# Meeting an acidic, aromatic helical face: a nanobody against a DUF309 domain-containing protein

The target is a DUF309 domain-containing protein from Bacillales. Its chosen site is mostly helical and poses a mixed chemical problem. Acidic residues crowd it (D14, D24, E27, E30, E33, E34 and E38), which invites positive charge from a binder. Between and beside them lie aromatic and greasy side chains (Y18, Y26, W36, L37, V53, Y56 and M69) and two histidines, H29 and H57, which call for shape and hydrophobic contact. A binder has to satisfy both demands at once.

Target sequence: MGHSPSGYPPLYVDFLYYFNVKQDYYECHEVLEELWLEEGRERFYQGLLQVAVGLYHFQNGNVGGALKMMRGALDKLSNYPDPVWMGIDLCQVKRRTKEYLEKLEQFQAKPFSFYAFEIQVTDEELRKRVEQRGR

The binder is a nanobody, a single antibody domain that reaches its target through three loops, CDR1 to CDR3. Residues are numbered sequentially along each chain, not by an antibody scheme.

Starting nanobody: EVQLVESGGGLVQAGGSLRLSCAASGRTFSISRMGWFRQAPGKERTFVARIRLRLGITYYADSVKGRFTISRDNAKNTVYLQMNSLKPEDTAIYYCAAGLFSGEVGVPYYWGQGTQVTVSS

Predicted starting complex, target first:
């Protein structure tokens, strides 16, 4: 099946799968970059890309890169005020990203270890598609 | 910093095949995807095929699906475009392109110099 009748792009489903299920932030970048090229230059996709790349950088010991990405992510996602957007709890994403940014800004004084977080998928059809992607 | 060198272009009759190669050199560690675009006479450059290097996932333009195959040799930093069942409308300059893993958006691809493919009827 190459198309989704729900209107969510397949690459968006792939992103949520890589982010939530695989914690593969490198592939998150790849699918969101492709989605951005195909669907236009939406700041939303850029913002989500920067969340994932920020996590990738921190996971690999690059605190400065993570800091830059988390700042960029919040800047771009600030253009989307709805707490639920594109089938996810965007308020939760912004909150988790802000928590990460605040810890990164204080990293020299208060070092901490990488931790993942899950994007809460609120749309039931989207959630089912992400779950089925792994089968 | 990244250099792309295409080879394998030429003149071929309709129905024939060609295999293009693109070797990347320089600071290749950040290259995450490579692909092919083409520019026909009087037209804009258009997407042909792309491969994500880490997982090998491929993408094709509808006009070439089933006829063209992109593949990679990561040890040689090289990608290939196998072009079968060639048609005169495939005549174009074929450009290799490389995209980087980056948190910056809109970063231009690195481009090769292009190789001419001419398909005669």

In the starting design, CDR1 and CDR2 supplied the charge: R33, R50, R52 and R54 all formed salt bridges with acidic target residues. CDR3 supplied F101, packed among the target's Y26, H29, V53 and Y56, along with V105 against W36 and E104 paired with K68.

Nothing here was measured. The structures were computed, and each variant's effect was judged from how a structure prediction model rated its interface.

## 1. G99R/S102D

Two CDR3 replacements were made in the starting design: G99 became arginine and S102 became aspartate. The variant was a better predicted binder and became the best design so far. G99 had made no steady contact with the target, whereas R99 lay against the target's E33 and formed a salt bridge with it. S102 had only grazed H29, and D102 touched nothing steadily. The backbones of G103 and G106 also gained hydrogen bonds, to H57 and E33. A new positive charge facing an acidic residue probably helped, but the two replacements came together and the gain cannot be divided between them.

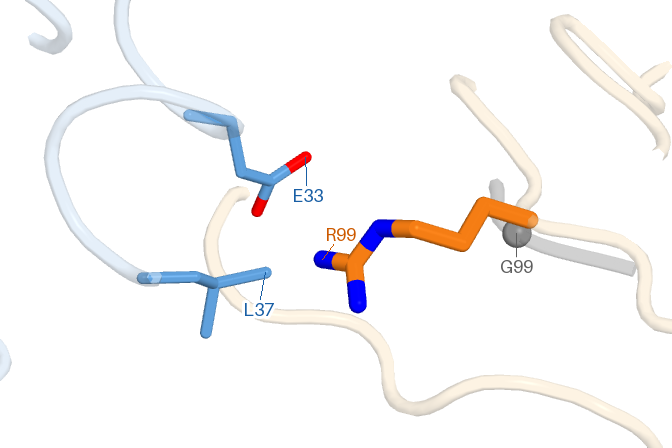
Close-up of G99R, with the old side chain in gray, the new one in orange and the target's E33 and L37 in blue. Dashes in these pictures mark polar contacts in a single prediction; only those that persist from model to model count as bonds in the text.

## 2. G106L

Still in CDR3, G106 was replaced by leucine. Predicted affinity was higher, and L106 was carried forward. The glycine had offered the target only a backbone hydrogen bond to E33. The leucine kept that bond and added a side chain that packed on W36 and Q46. Its neighbor V105 exchanged a contact with Q50 for one with V53. The likely reason for the gain is the extra hydrophobic surface set against the target's tryptophan.

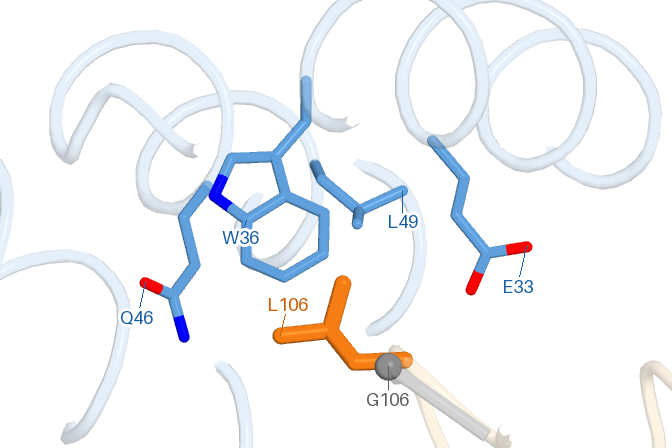
Close-up of G106L, with the target's E33, W36, Q46 and L49.

## 3. D102S

This replacement returned position 102 to its original serine while keeping R99 and L106. The variant ranked far worse, so D102 stayed. Neither side chain made a steady contact with the target, so nothing at the position itself accounts for the size of the drop. Small losses appeared elsewhere: R54 no longer packed on E27, and both F101 and V105 let go of V53, while V105 picked up Q46. These changes accompany the result without clearly explaining it.

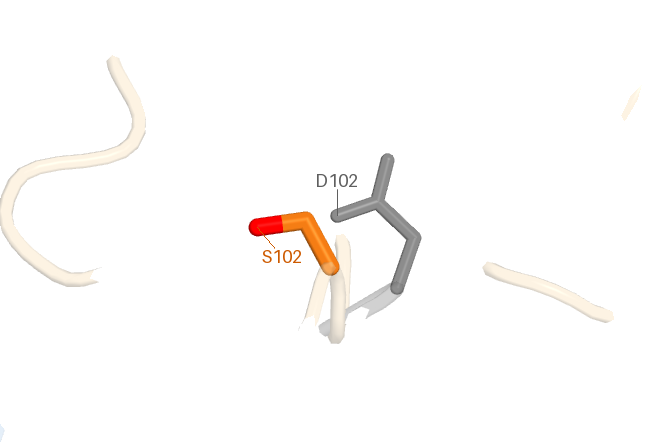
Close-up of D102S, where no target residue is close enough to be drawn.

## 4. R54N/G103L/V107W

One CDR2 replacement, R54N, was combined with two in CDR3, G103L and V107W. Together they were computed to be strongly unfavorable, and the best design so far was unchanged. Before, R54 had formed salt bridges with the target's D24 and E27 and packed on Y26 and E27; the backbone of G103 had bonded to H57; V107 had lightly touched E33. Afterward the model found no placement it could trust, so the new side chains' contacts cannot be read. Losing a positive charge beside two acids may have contributed, but any of the three replacements could be responsible.

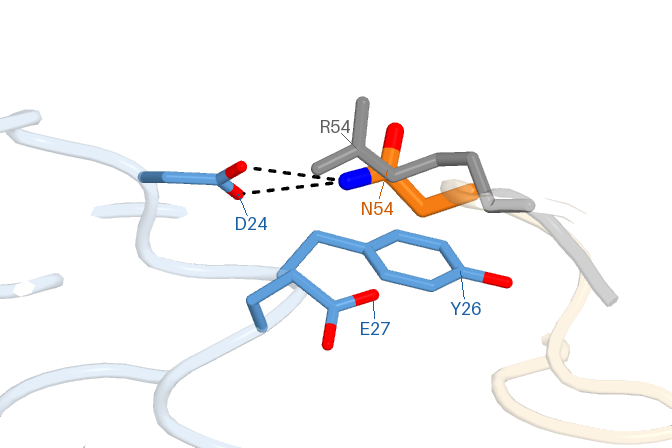
Close-up of R54N, with the target's D24, Y26 and E27.

## 5. R54Q

Here R54 alone was changed, to glutamine, which is polar but uncharged. The variant was predicted to bind about as well as the best design so far, and R54 was kept. Q54 held on to Y26 but gave up the salt bridges with D24 and E27. Nearby, S32 lost its contacts with Y26 and E30, while R52 gained a salt bridge with E30, R50 packed on L37, and the side chain of R33 bonded to the backbone of E30. The other arginines may have made up for the missing charge. The result also shows that removing the charge at 54 is not ruinous in itself, which leaves the cause of the previous failure open.

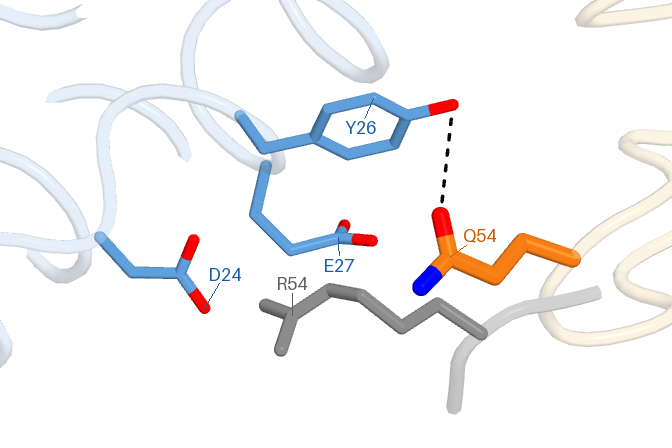
Close-up of R54Q, with the target's D24, Y26 and E27.

## 6. F101V

In CDR3, F101 was replaced by valine. This was a far poorer predicted binder, and F101 was retained. The phenylalanine had been packed against four target residues, Y26, H29, V53 and Y56. With valine there, the complex no longer had a dependable predicted pose. Because this was the only replacement, the loss belongs to it. Valine is greasy too, but it is smaller and has no ring, so it probably could not fill the same space among the target's aromatic side chains.

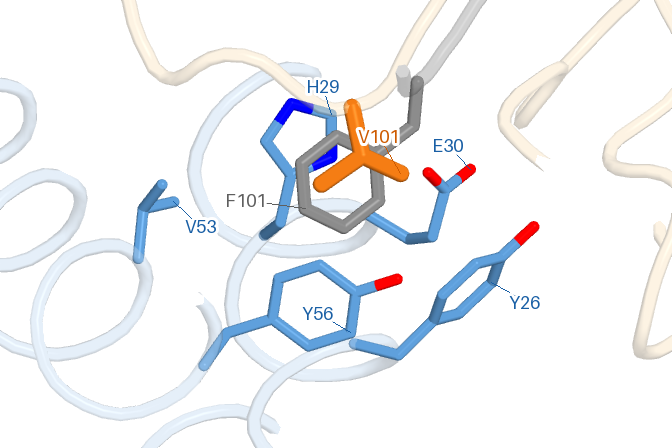
Close-up of F101V, with the target's Y26, H29, E30, V53 and Y56.

## 7. Y59F

Y59, in CDR2, was replaced by phenylalanine, which removes only a hydroxyl group. Predicted affinity was essentially unchanged, and Y59 stayed in place. The tyrosine had made only slight contact with the target's L11 and V31, and the phenylalanine made no steady contact at all. A position that gives the target so little would be expected to tolerate so small a change.

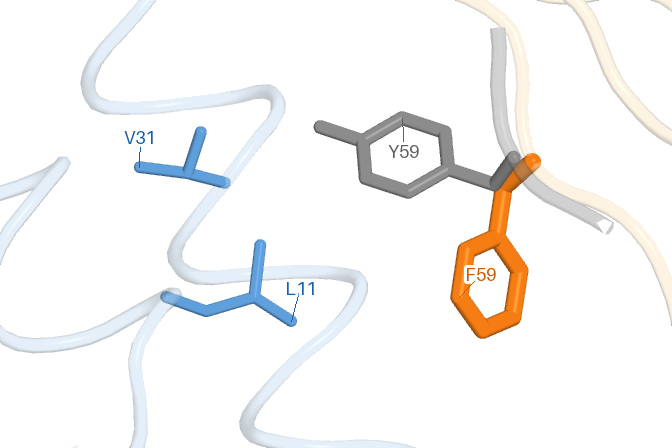
Close-up of Y59F, with the target's L11 and V31.

## 8. R50Y

Another CDR2 residue, R50, was replaced by tyrosine. The variant was predicted to bind far worse, and R50 was kept. The arginine had packed on the target's E34 and formed a salt bridge with it; Y50 managed a hydrogen bond to the same residue. R33 also stopped packing on E30, R52 lost its hydrogen bond to Y18, and V105 lost V53. The simplest inference is that a neutral hydrogen bond was a weak substitute for a positive charge facing a glutamate.

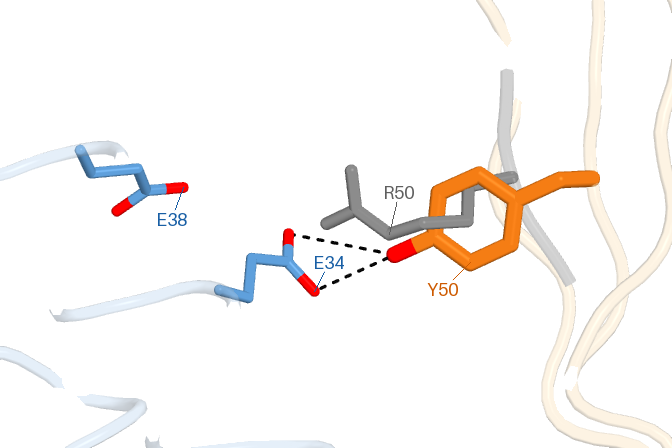
Close-up of R50Y, with the target's E34 and E38.

## 9. R52N/R99H/F101L

This variant combined R52N in CDR2 with R99H and F101L in CDR3. It ranked far worse, and none of the three was adopted. R52 had bonded to the target's Y18, formed a salt bridge with E27 and packed on E30; R99 had paired with E33; F101 had filled its aromatic surroundings. No reliable pose was predicted for the variant. It weakened charge and aromatic packing together, which plausibly did the damage, though the share of each replacement is unknown.

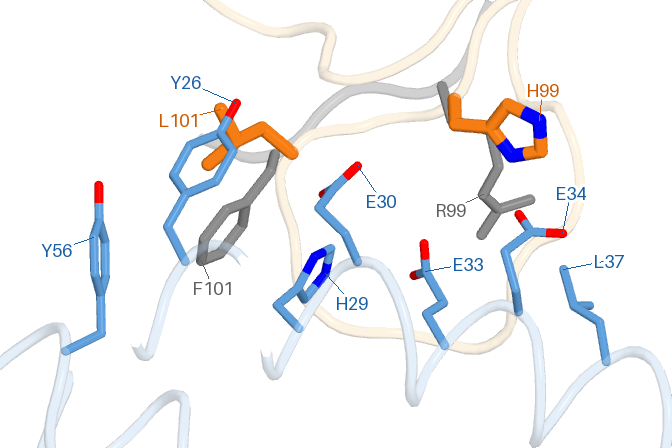
Close-up of F101L and R99H, the variant laid onto the earlier design's pose, with the target's Y26, H29, E30, E33, E34, L37 and Y56.

## 10. R99G

R99 alone was returned to the original glycine, with D102 and L106 left in place. The replacement was computed to be highly unfavorable, and R99 remained. It removed the side chain that had packed on the target's E33 and formed a salt bridge with it, and the model no longer gave a trustworthy pose. As a single change, it ties the loss to position 99, where the missing positive charge is the likely cause.

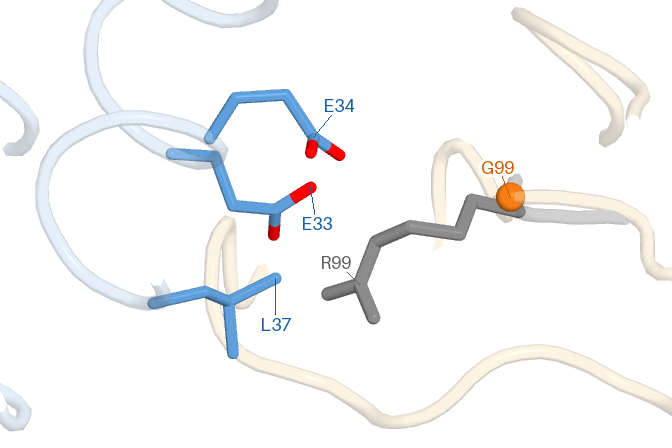
Close-up of R99G, the variant laid onto the earlier design's pose, with the target's E33, E34 and L37.

## 11. V105F/L106G

Two neighboring CDR3 residues changed: V105 to phenylalanine and L106 back to glycine. The pair made a far poorer predicted binder, and the best design so far stood. V105 had packed on the target's L49, V53 and M69; F105 shifted to W36, L49 and Q50. L106 had held W36, Q46 and a backbone bond to E33, but G106 only brushed E33 and W36. Farther off, R33 lost its salt bridge with E34, and R50 no longer packed on that residue. The larger ring apparently did not compensate for the lost leucine, though the two effects cannot be separated.

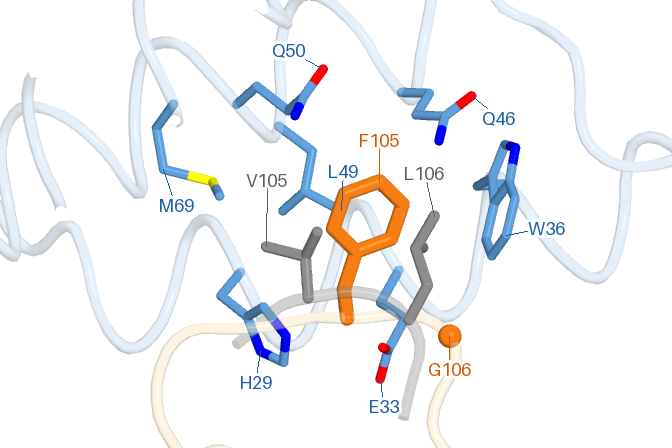
Close-up of V105F and L106G, with the target's H29, E33, W36, Q46, L49, Q50 and M69.

## 12. R52Q/F101L/L106Y

R52Q in CDR2 was joined by F101L and L106Y in CDR3. Predicted affinity was far lower, and all three original residues were kept. They had contributed, respectively, a salt bridge with the target's E27, packing around Y26, H29, V53 and Y56, and packing on W36 and Q46. The variant had no pose firm enough to interpret. Changing so many contacts at once hides the cause, although the loss of the ring at 101 is a reasonable suspect.

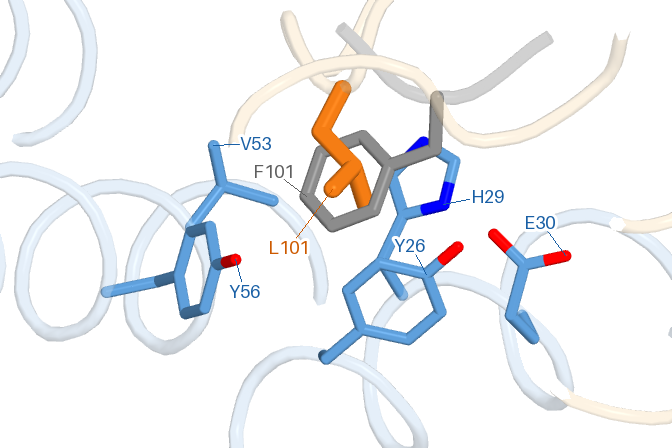
Close-up of F101L, with the target's Y26, H29, E30, V53 and Y56.

## 13. Y109H

Near the end of CDR3, Y109 was replaced by histidine. The variant ranked far worse, and Y109 was kept. The tyrosine had only skimmed the target's E34, and the histidine made no steady contact. Around it, V105 lost V53, while L106 gave up its backbone bond to E33 and packed on that residue instead. These shifts seem too modest to explain so large a drop, and the contacts leave the reason unclear.

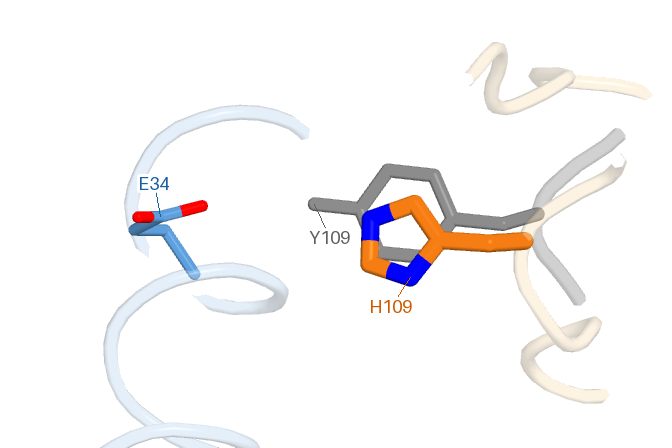
Close-up of Y109H, with the target's E34.

## 14. S32Y/L106Y

S32 in CDR1 and L106 in CDR3 both became tyrosine. The combination was predicted to bind far worse and was set aside. S32 had packed on the target's Y26 and bonded to E30, while L106 had packed on W36 and Q46 and bonded to E33 through its backbone. No dependable pose emerged. Two bulkier side chains may have been hard to fit, but neither was tested alone.

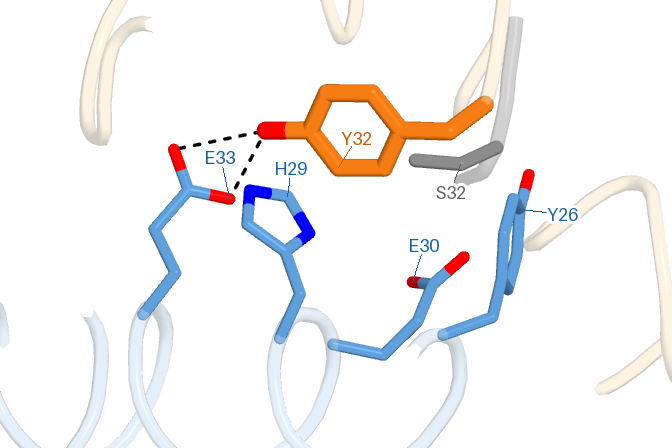
Close-up of S32Y, with the target's Y26, H29, E30 and E33.

## 15. E104D/V105F/L106G

The V105F/L106G pair was tried again, now with E104 shortened to aspartate. The variant was a poorer predicted binder than the best design so far, which was left unchanged. E104 had formed a salt bridge with the target's K68; D104 instead bonded to H29 through its backbone. F105 packed broadly, on W36, Q46, L49, Q50 and M69, and G106 kept its backbone bond to E33 but lost the leucine's packing. As in the earlier pairing, R33 lost its salt bridge with E34 and R50 its packing there. Broad contact by F105 evidently did not offset the other changes.

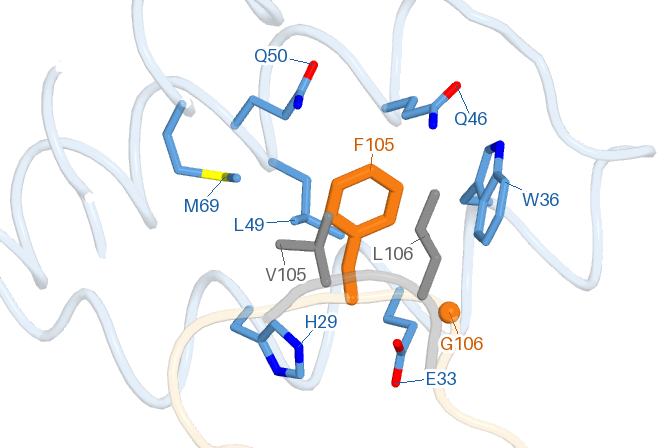
Close-up of V105F and L106G, with the target's H29, E33, W36, Q46, L49, Q50 and M69.

## 16. D102S/G103P/E104D

Three adjacent CDR3 residues changed: D102 to serine, G103 to proline and E104 to aspartate. The variant ranked better and became the best design so far. S102 made a backbone hydrogen bond to the target's H29, P103 packed on V53, and D104 exchanged the salt bridge with K68 for a hydrogen bond to H57. L106 also packed on E33 and L37. There were costs: R99 lost its salt bridge with E33, F101 lost V53, and V105 lost L49. The new contacts presumably outweighed them. D102S had been harmful alone, so its effect appears to depend on its neighbors, and the gain belongs to the trio.

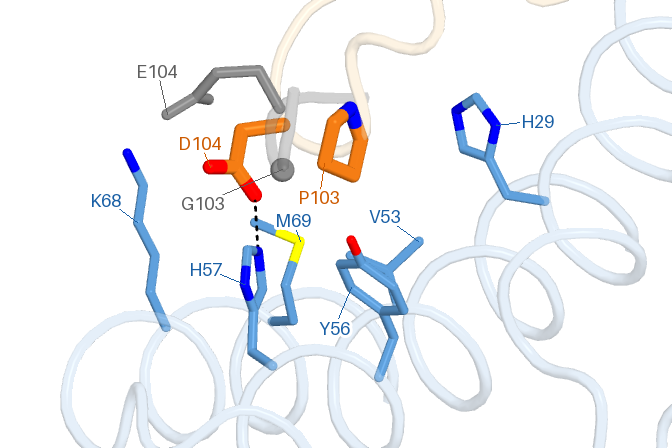
Close-up of G103P and E104D, with the target's H29, V53, Y56, H57, K68 and M69.

## The final design

The last variant was the best overall, and it was a far better predicted binder than the starting nanobody. It differs from the start by G99R, G103P, E104D and G106L; position 102 is serine again.

Final nanobody: EVQLVESGGGLVQAGGSLRLSCAASGRTFSISRMGWFRQAPGKERTFVARIRLRLGITYYADSVKGRFTISRDNAKNTVYLQMNSLKPEDTAIYYCAARLFSPDVLVPYYWGQGTQVTVSS

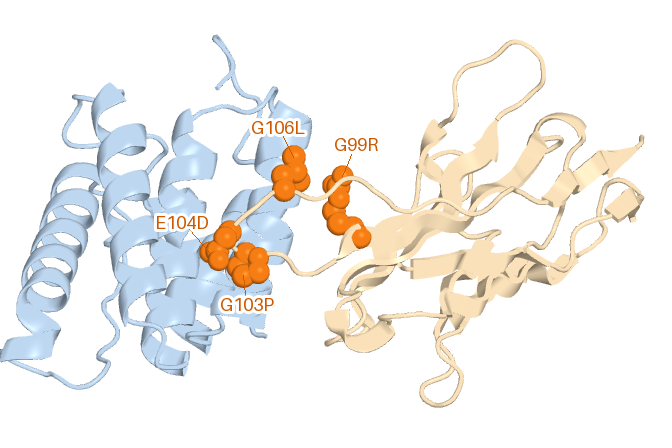
The whole final complex, with the target in pale blue, the binder in pale orange and the side chains that differ from the start shown as orange spheres.

## What this target wants from a binder

The predictions favor positive charge over the target's acidic patch. Binder position 50 needs arginine facing E34, since tyrosine was much worse despite its hydrogen bond. Position 99 favored arginine over glycine when changed alone, although its salt bridge with E33 was absent from the final model. R33 and R52 kept their acidic partners, but R33 was never varied and R52 changed only in combinations. Position 54 is more forgiving: glutamine did about as well as arginine.

Position 101 needs phenylalanine to sit among Y26, H29 and Y56. Valine failed alone, and leucine appeared only in failed combinations. Position 106 favors leucine near W36: it improved on glycine, while tyrosine there was never tested alone. Position 59 accepts tyrosine or phenylalanine.

Serine, proline and aspartate at 102 to 104 are best treated as a set. What to avoid is trimming the ring at 101, neutralizing R50 or R99, or replacing Y109 with histidine, even though the contacts do not show why that last change hurt. Pairing V105F with L106G also looks unpromising, with the blame still undivided.